Designing a minibinder for an Alkalimarinus ATP-binding cassette protein

The target is an ATP-binding cassette domain-containing protein from Alkalimarinus, and the sequence shown may be just one of its domains.

Target sequence: MLTPSVILSIQKLCSLHVGPIDLDINAQQCIGLSGSSGCGKSILLRAIADLTDHTGKMFLKGESYSSIEAPDWRRRVQLVPAESLWWHSSVSEHFQQPINQQYLSLLALKPKIEQQAVNQLSTGQKQRLAILRSLEKKPQVLLLDEPTASLDRDNTERVEALISTYLSTANAAAIWVSHDPEQLTRVANQGYKLVEGQLVTASSHEGDQA

The 78-residue binder starts as: KLKIKSSDDDDDDEDVEEVYKEILKDVKKDGGPSSKLMEEFYEDLRKQSERIHKKFLAFLKEKFGYDDPEQLRASLAQ

The predicted pose of the binder on its target:
Amino acid sequence: MLTPSVILSIQKLCSLHVGPIDLDINAQQCIGLSGSSGCGKSILLRAIADLTDHTGKMFLKGESYSSIEAPDWRRRVQLVPAESLWWHSSVSEHFQQPINQQYLSLLALKPKIEQQAVNQLSTGQKQRLAILRSLEKKPQVLLLDEPTASLDRDNTERVEALISTYLSTANAAAIWVSHDPEQLTRVANQGYKLVEGQLVTASSHEGDQA
Amino acid sequence: KLKIKSSDDDDDDEDVEEVYKEILKDVKKDGGPSSKLMEEFYEDLRKQSERIHKKFLAFLKEKFGYDDPEQLRASLAQ
């Protein structure tokens, strides 16, 4: 049994040119991840989500990855990609239950958006709804790959607040990939940079600077 | 360029496998499909057969453990 506060433990994780990676993430913690374009940030997130081949060990709330069925791992560890995919014609068809009205309000989305066709939505509306689609699955870990790159400042801040609220109320954890250092200062408890396949501390000390 | 020809449900497994093969053809060229290309693909699939569309989604979960097509896309974007 692991300590109650550690939600995700990653040990010697390798995928393609990324790794070995060691990382523990606590409940309510958001890890910031930066690095140059093409350095492997998305490879790392996909490996953690079990969407690409990898070696090493992972534990979710003390339970080994190797003992968890793939669909269950992928529900509990949700990747939110920068460019969302929609495979039904209407918004509501992508959700199992009516969309949480408080979440819609927090994201400045009208309640009736649920009845709209996907082709009537802006890119920013699609991205905000894709985040809600992942949250409906009640993940224990969110892997956010530049989740606000397509959003204006106001909607970026709304997503930041929503994610913060979710991590706190659901006792969940996140990795937030962003090229914007100011955003990572706002959302992350601890920052890392991916350099030549390895994680290094981005700001030397927690809380020392942005 | 999707070629679904099922007029009833007798050949559904073959049609589902052809859908998967068509997605793989587009992926192997450039390391991963855009969401726009896949959305167009799913729109065409739905127009040809809502039944095959639903069976394909079930196939992804049962055969590969993907919760939805977004996870399939992410797995193919290497």

The site centers on a target loop that includes Pro81, Glu83, Ser84, Leu85, Trp86, Trp87 and His88. Around it lie the target's Leu51 and the charged Arg46, Arg74, Glu93, Arg133 and Lys137.

Every structure and effect described here comes from comparing computed models, and none is measured. Each candidate is made from, and judged against, the best design so far, called the incumbent. Replacements are always in the binder.

1. After Leu57Ile and Glu70Pro, does predicted binding go down? Yes, it falls sharply. In the incumbent, Leu57 in helix 3 rests against target Trp87. Glu70 in helix 4 touches target Pro81 and Leu85, hydrogen-bonds to the Leu85 backbone and forms a salt bridge with Arg133. The candidate cannot be placed reliably on the target. Proline removes the charge and may distort the helix, but either replacement could be responsible.

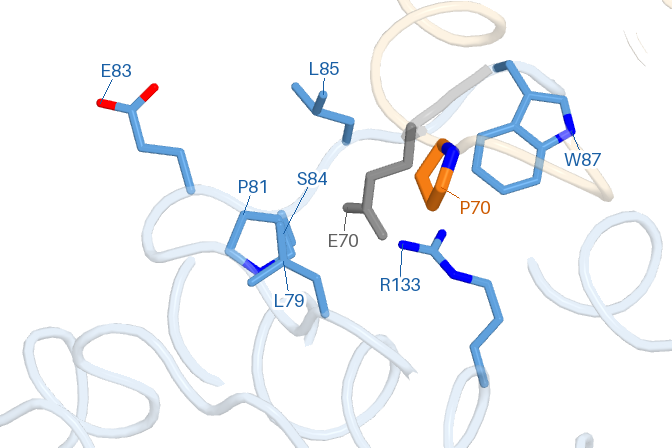
Glu70Pro near target Pro81, Leu85 and Arg133, with the old side chain gray, the new one orange and target residues blue. Dashes in these pictures mark polar contacts in a single prediction; the text goes by what most predictions agree on, which may be fewer bonds.

2. Is the version with Pro69Tyr and Ala74Met expected to bind better than the incumbent? No, it is predicted to be much poorer. Both positions are in helix 4. Tyr69 keeps proline's contact with target Trp87 and adds Leu85. Met74 keeps target Leu51 but exchanges Arg46 for Leu79 and Pro81. The larger side chains reach new partners yet may crowd the helix, and their effects cannot be separated.

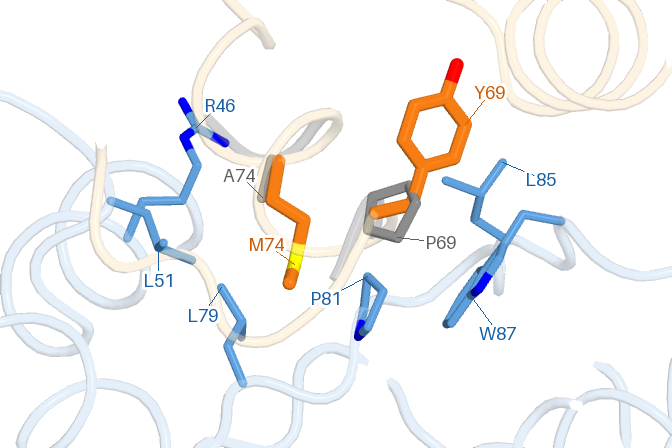
Pro69Tyr and Ala74Met with target Arg46, Leu51, Leu79, Pro81, Leu85 and Trp87.

3. Does Ser75Ala hurt modelled binding? No, it is essentially unchanged. Ser75 in helix 4 only grazes target Leu51 and Thr52, while alanine settles against Leu51. Elsewhere, binder Arg46 loses touch with target Ser89. Either small side chain seems acceptable, and the incumbent stays.

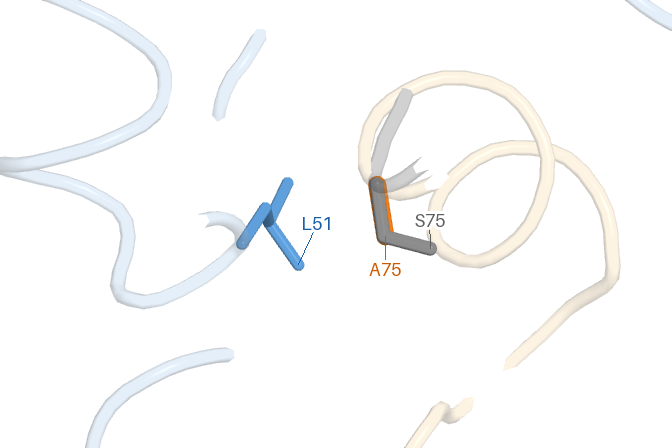
Ser75Ala beside target Leu51.

4. With Asp68Gln, does predicted binding drop? No, it stays about level. Asp68, in the loop before helix 4, lies against target Trp87 and pairs with Lys137. Neutral glutamine keeps the packing and gives up the salt bridge. That bridge appears dispensable, perhaps because binder Asp67 also pairs with Lys137. The replacement is not kept.

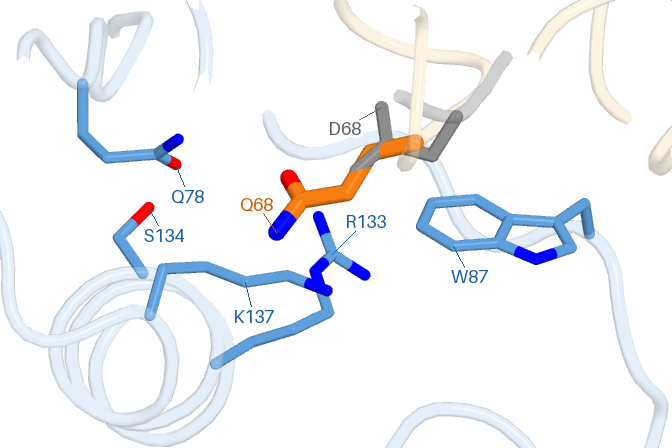
Asp68Gln with target Trp87, Arg133 and Lys137.

5. Do His53Val and Tyr66Asp make a better binder than the incumbent? No, the prediction is far poorer. His53 in helix 3 hydrogen-bonds to the backbone of target Trp87 and touches His88, whereas valine makes no lasting contact. Loop residue 66 trades packing against target Leu51 and Arg74 for a salt bridge with Lys137. The binder shifts, gaining hydrogen bonds from its Asp67 to target Trp87 but losing the one from its Phe64 backbone to target Arg74. The new contacts apparently cannot compensate, though neither replacement is tested alone.

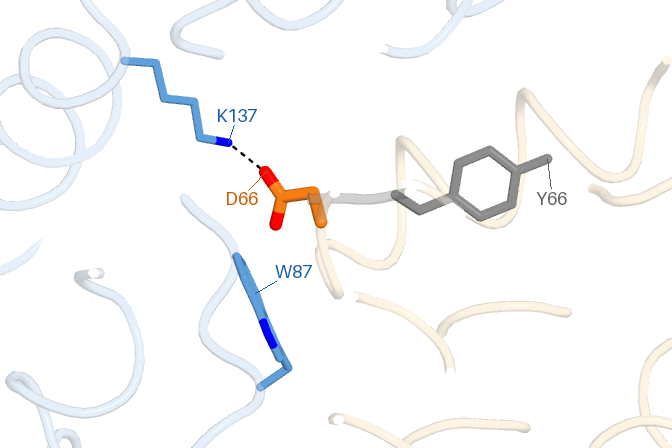
Tyr66Asp with target Trp87 and Lys137, the old binder superimposed on the new pose.

6. Does Arg46Val harm predicted binding? Yes, severely. Binder Arg46 reaches from helix 2 to hydrogen-bond with the backbone of target Trp87 and lie against His88 and Ser89. With valine, no dependable bound arrangement emerges. Valine is short and its side chain cannot donate a hydrogen bond, so arginine's reach and polar tip probably matter.

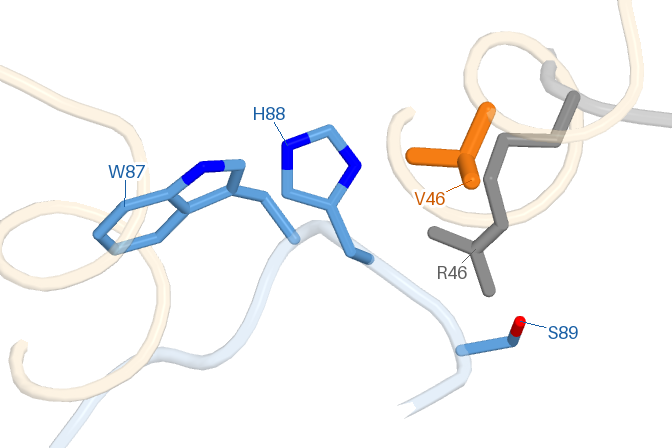
Arg46Val, superimposed on the earlier design's pose, with target Trp87, His88 and Ser89.

7. After Gln71Tyr, is binding expected to weaken? Yes, the model shows a clear decline. Gln71 in helix 4 touches target Leu51 and hydrogen-bonds to the Arg74 backbone. Tyrosine packs against both but hydrogen-bonds to target Gln78 instead. The binder moves, and although its Lys54 gains a salt bridge with target Glu93, its Arg46 lets go of Trp87 and His88. Fitting the ring here may cost useful contacts elsewhere.

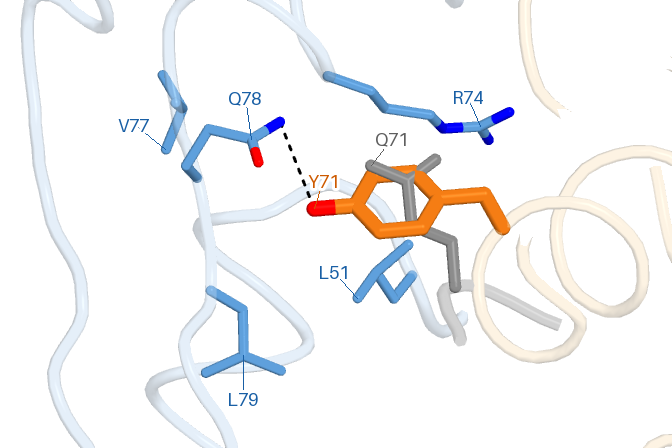
Gln71Tyr with target Leu51, Arg74 and Gln78.

8. Is the Ser35Tyr version a better binder than the incumbent? No, it is predicted to be poorer. Ser35 in helix 2 touches target Glu83 and Leu85, hydrogen-bonding to Glu83 and the Ser84 backbone. Tyrosine spreads across target Pro81, Glu83, Ser84 and Leu85 and bonds to the Glu83 backbone. Meanwhile, binder Arg73 loses its own bond to that backbone and its contact with Leu85, suggesting that the ring is too bulky.

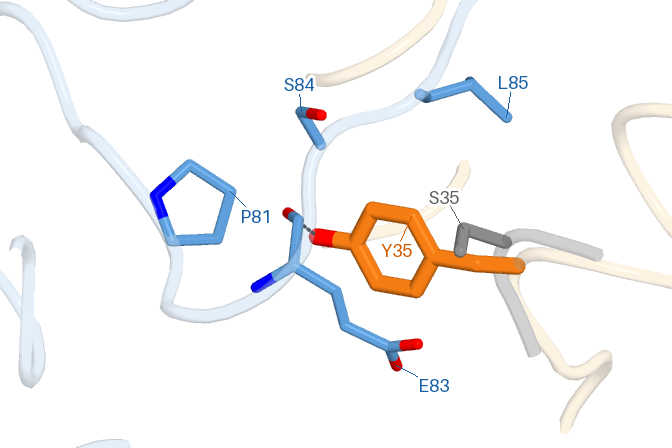
Ser35Tyr with target Pro81, Glu83, Ser84 and Leu85.

9. Do Asp68Tyr and Gln71Met hurt computed binding? Yes, badly. Tyr68 lies against target Trp87, Arg133 and Lys137 and hydrogen-bonds to the His94 backbone, but forms no salt bridge. Met71 touches target Leu51 and Leu79 but loses the bond to the Arg74 backbone. Since Asp68Gln gives up the same salt bridge harmlessly, tyrosine's bulk or the lost Gln71 bond is a likelier cause.

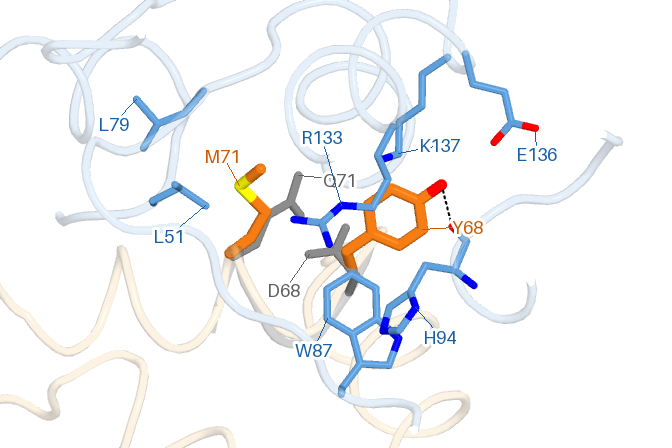
Asp68Tyr and Gln71Met with target Leu51, Leu79, Trp87, His94, Arg133 and Lys137.

10. Following Asp44Glu, does predicted binding go down? Yes, steeply. Asp44 in helix 2 has no consistent contact with the target, and glutamate merely lengthens it while keeping the charge. Even so, the candidate finds no trustworthy placement. The contacts do not explain this result.

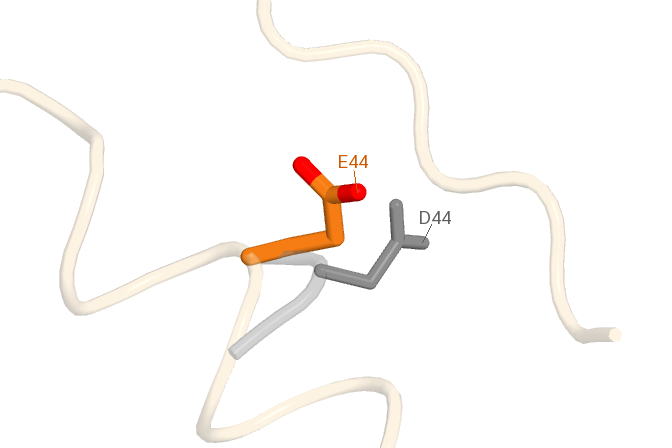
Asp44Glu, superimposed on the earlier design's pose, with no target residue close enough to draw.

11. Does the Glu39Asn version bind better than the incumbent? No, it is expected to bind less well. Glu39 in helix 2 packs against target Leu85 and Trp86 and hydrogen-bonds to the Trp86 backbone. Asparagine keeps that bond and the Leu85 contact but no longer packs against Trp86. Binder Gln71 also loses its bond to target Arg74. Glutamate's length or charge may help seat the binder.

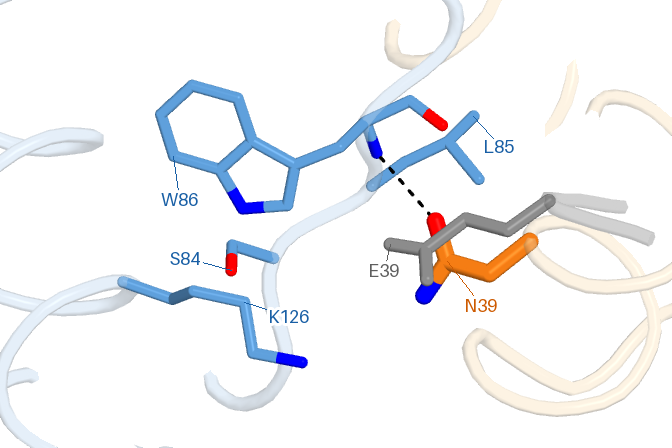
Glu39Asn with target Leu85, Trp86 and Lys126.

12. Do Glu39His and Gln71Ile impair predicted binding? Yes, greatly. The incumbent's side chains here hydrogen-bond to the backbones of target Trp86 and Arg74, respectively, while the candidate has no convincing bound position. Histidine differs from glutamate in shape and charge, and isoleucine's side chain cannot hydrogen-bond. Either or both could account for the loss.

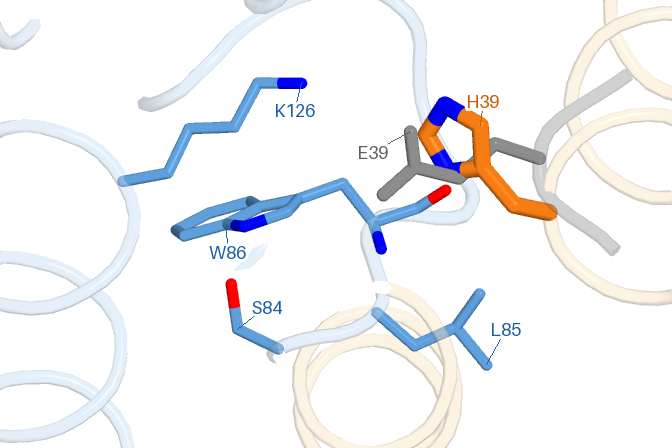
Glu39His, superimposed on the earlier design's pose, with target Leu85, Trp86 and Lys126.

13. After Ser35Val, does modelled binding go down? No, it goes up, and this candidate becomes the incumbent. Valine gives up serine's hydrogen bonds and nestles against target Glu83, Ser84 and Leu85. Considered alongside Ser35Tyr, this suggests that compact nonpolar packing suits the spot better than either a small hydroxyl or a large ring. Binder Gln78 loses contact with target Thr52, as it also does in some poorer candidates, so that loss explains little.

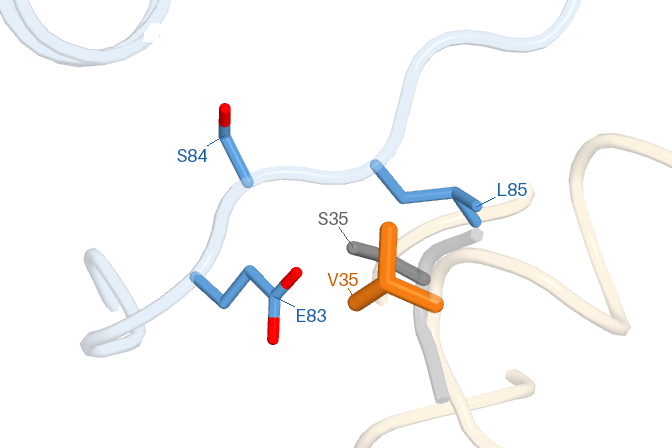
Ser35Val with target Glu83, Ser84 and Leu85.

14. Is the version adding Glu18Asp and Phe64Lys a better binder than the incumbent? Yes, it is predicted to be better, and both replacements are carried forward with Val35. Position 18 in helix 1 makes no steady target contact before or after. Phe64 in helix 3 hydrogen-bonds through its backbone to target Arg74, which Lys64 only brushes, although neighboring Gly65 makes such a bond in the new design. These contacts do not explain the gain, and neither replacement can be credited alone.

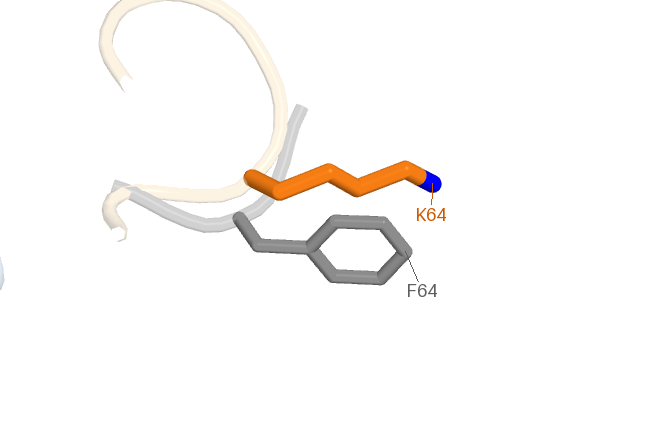
Phe64Lys, with no target residue near enough to draw.

15. Do Met38Asp and Ala74Glu hurt predicted binding? Yes, heavily, so the incumbent stands. Its Met38 in helix 2 rests on target Leu85, and its Ala74 backbone hydrogen-bonds to target Arg46. The candidate cannot be positioned with confidence. A charge beside nonpolar Leu85 may be costly, as may a larger residue at 74, but the two are not tested separately.

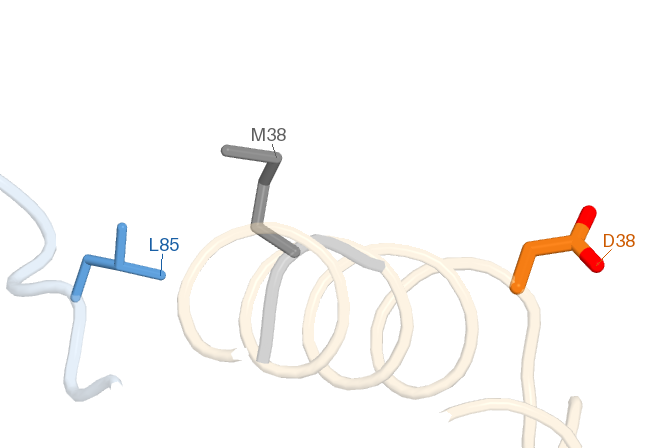
Met38Asp, superimposed on the earlier design's pose, beside target Leu85.

The best design overall comes from candidate 14 and carries Glu18Asp, Ser35Val and Phe64Lys. Its interface is modelled with confidence, and it is predicted to bind far better than the starting design.

Final sequence: KLKIKSSDDDDDDEDVEDVYKEILKDVKKDGGPSVKLMEEFYEDLRKQSERIHKKFLAFLKEKKGYDDPEQLRASLAQ

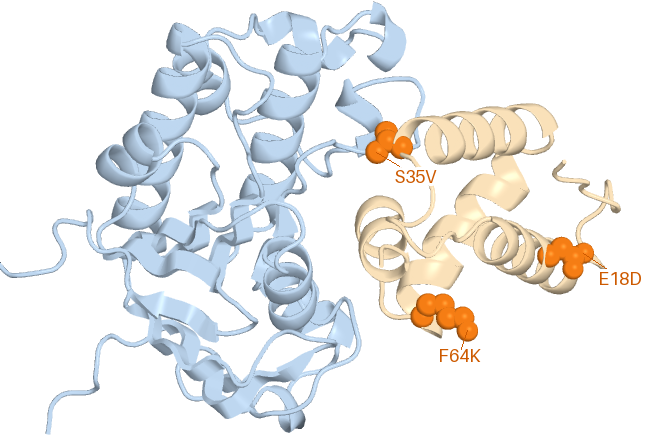
The whole final complex, with the target pale blue, the binder pale orange and side chains that differ from the start as orange spheres.

The predictions favor a binder that covers the target's Leu85 to His88 stretch and hydrogen-bonds to its backbone. Single replacements support compact, nonpolar valine at binder position 35, glutamate at 39 for target Leu85 and Trp86, long, hydrogen-bonding arginine at 46 for Trp87 and His88, and glutamine at 71 for Leu51 and the Arg74 backbone.

The binder's nonpolar Met38 on target Leu85, its Tyr42, Leu57 and Pro69 around Trp87, polar His53 at the Trp87 backbone, aromatic Tyr66 on Leu51 and Arg74, and acidic Glu70 opposite Arg133 also carry the modelled interface, though none is tested alone. Position 68 tolerates glutamine, and 75 tolerates alanine.

The predictions argue against tyrosine at 35 or 71, valine at 46, asparagine at 39 and, for unexplained reasons, glutamate at 44. Less certainly, they discourage proline at 70 and larger side chains at 74. Added contacts do not by themselves improve predicted binding, and close fit that preserves the hydrogen bonds from binder positions 39, 46 and 71 appears to matter more.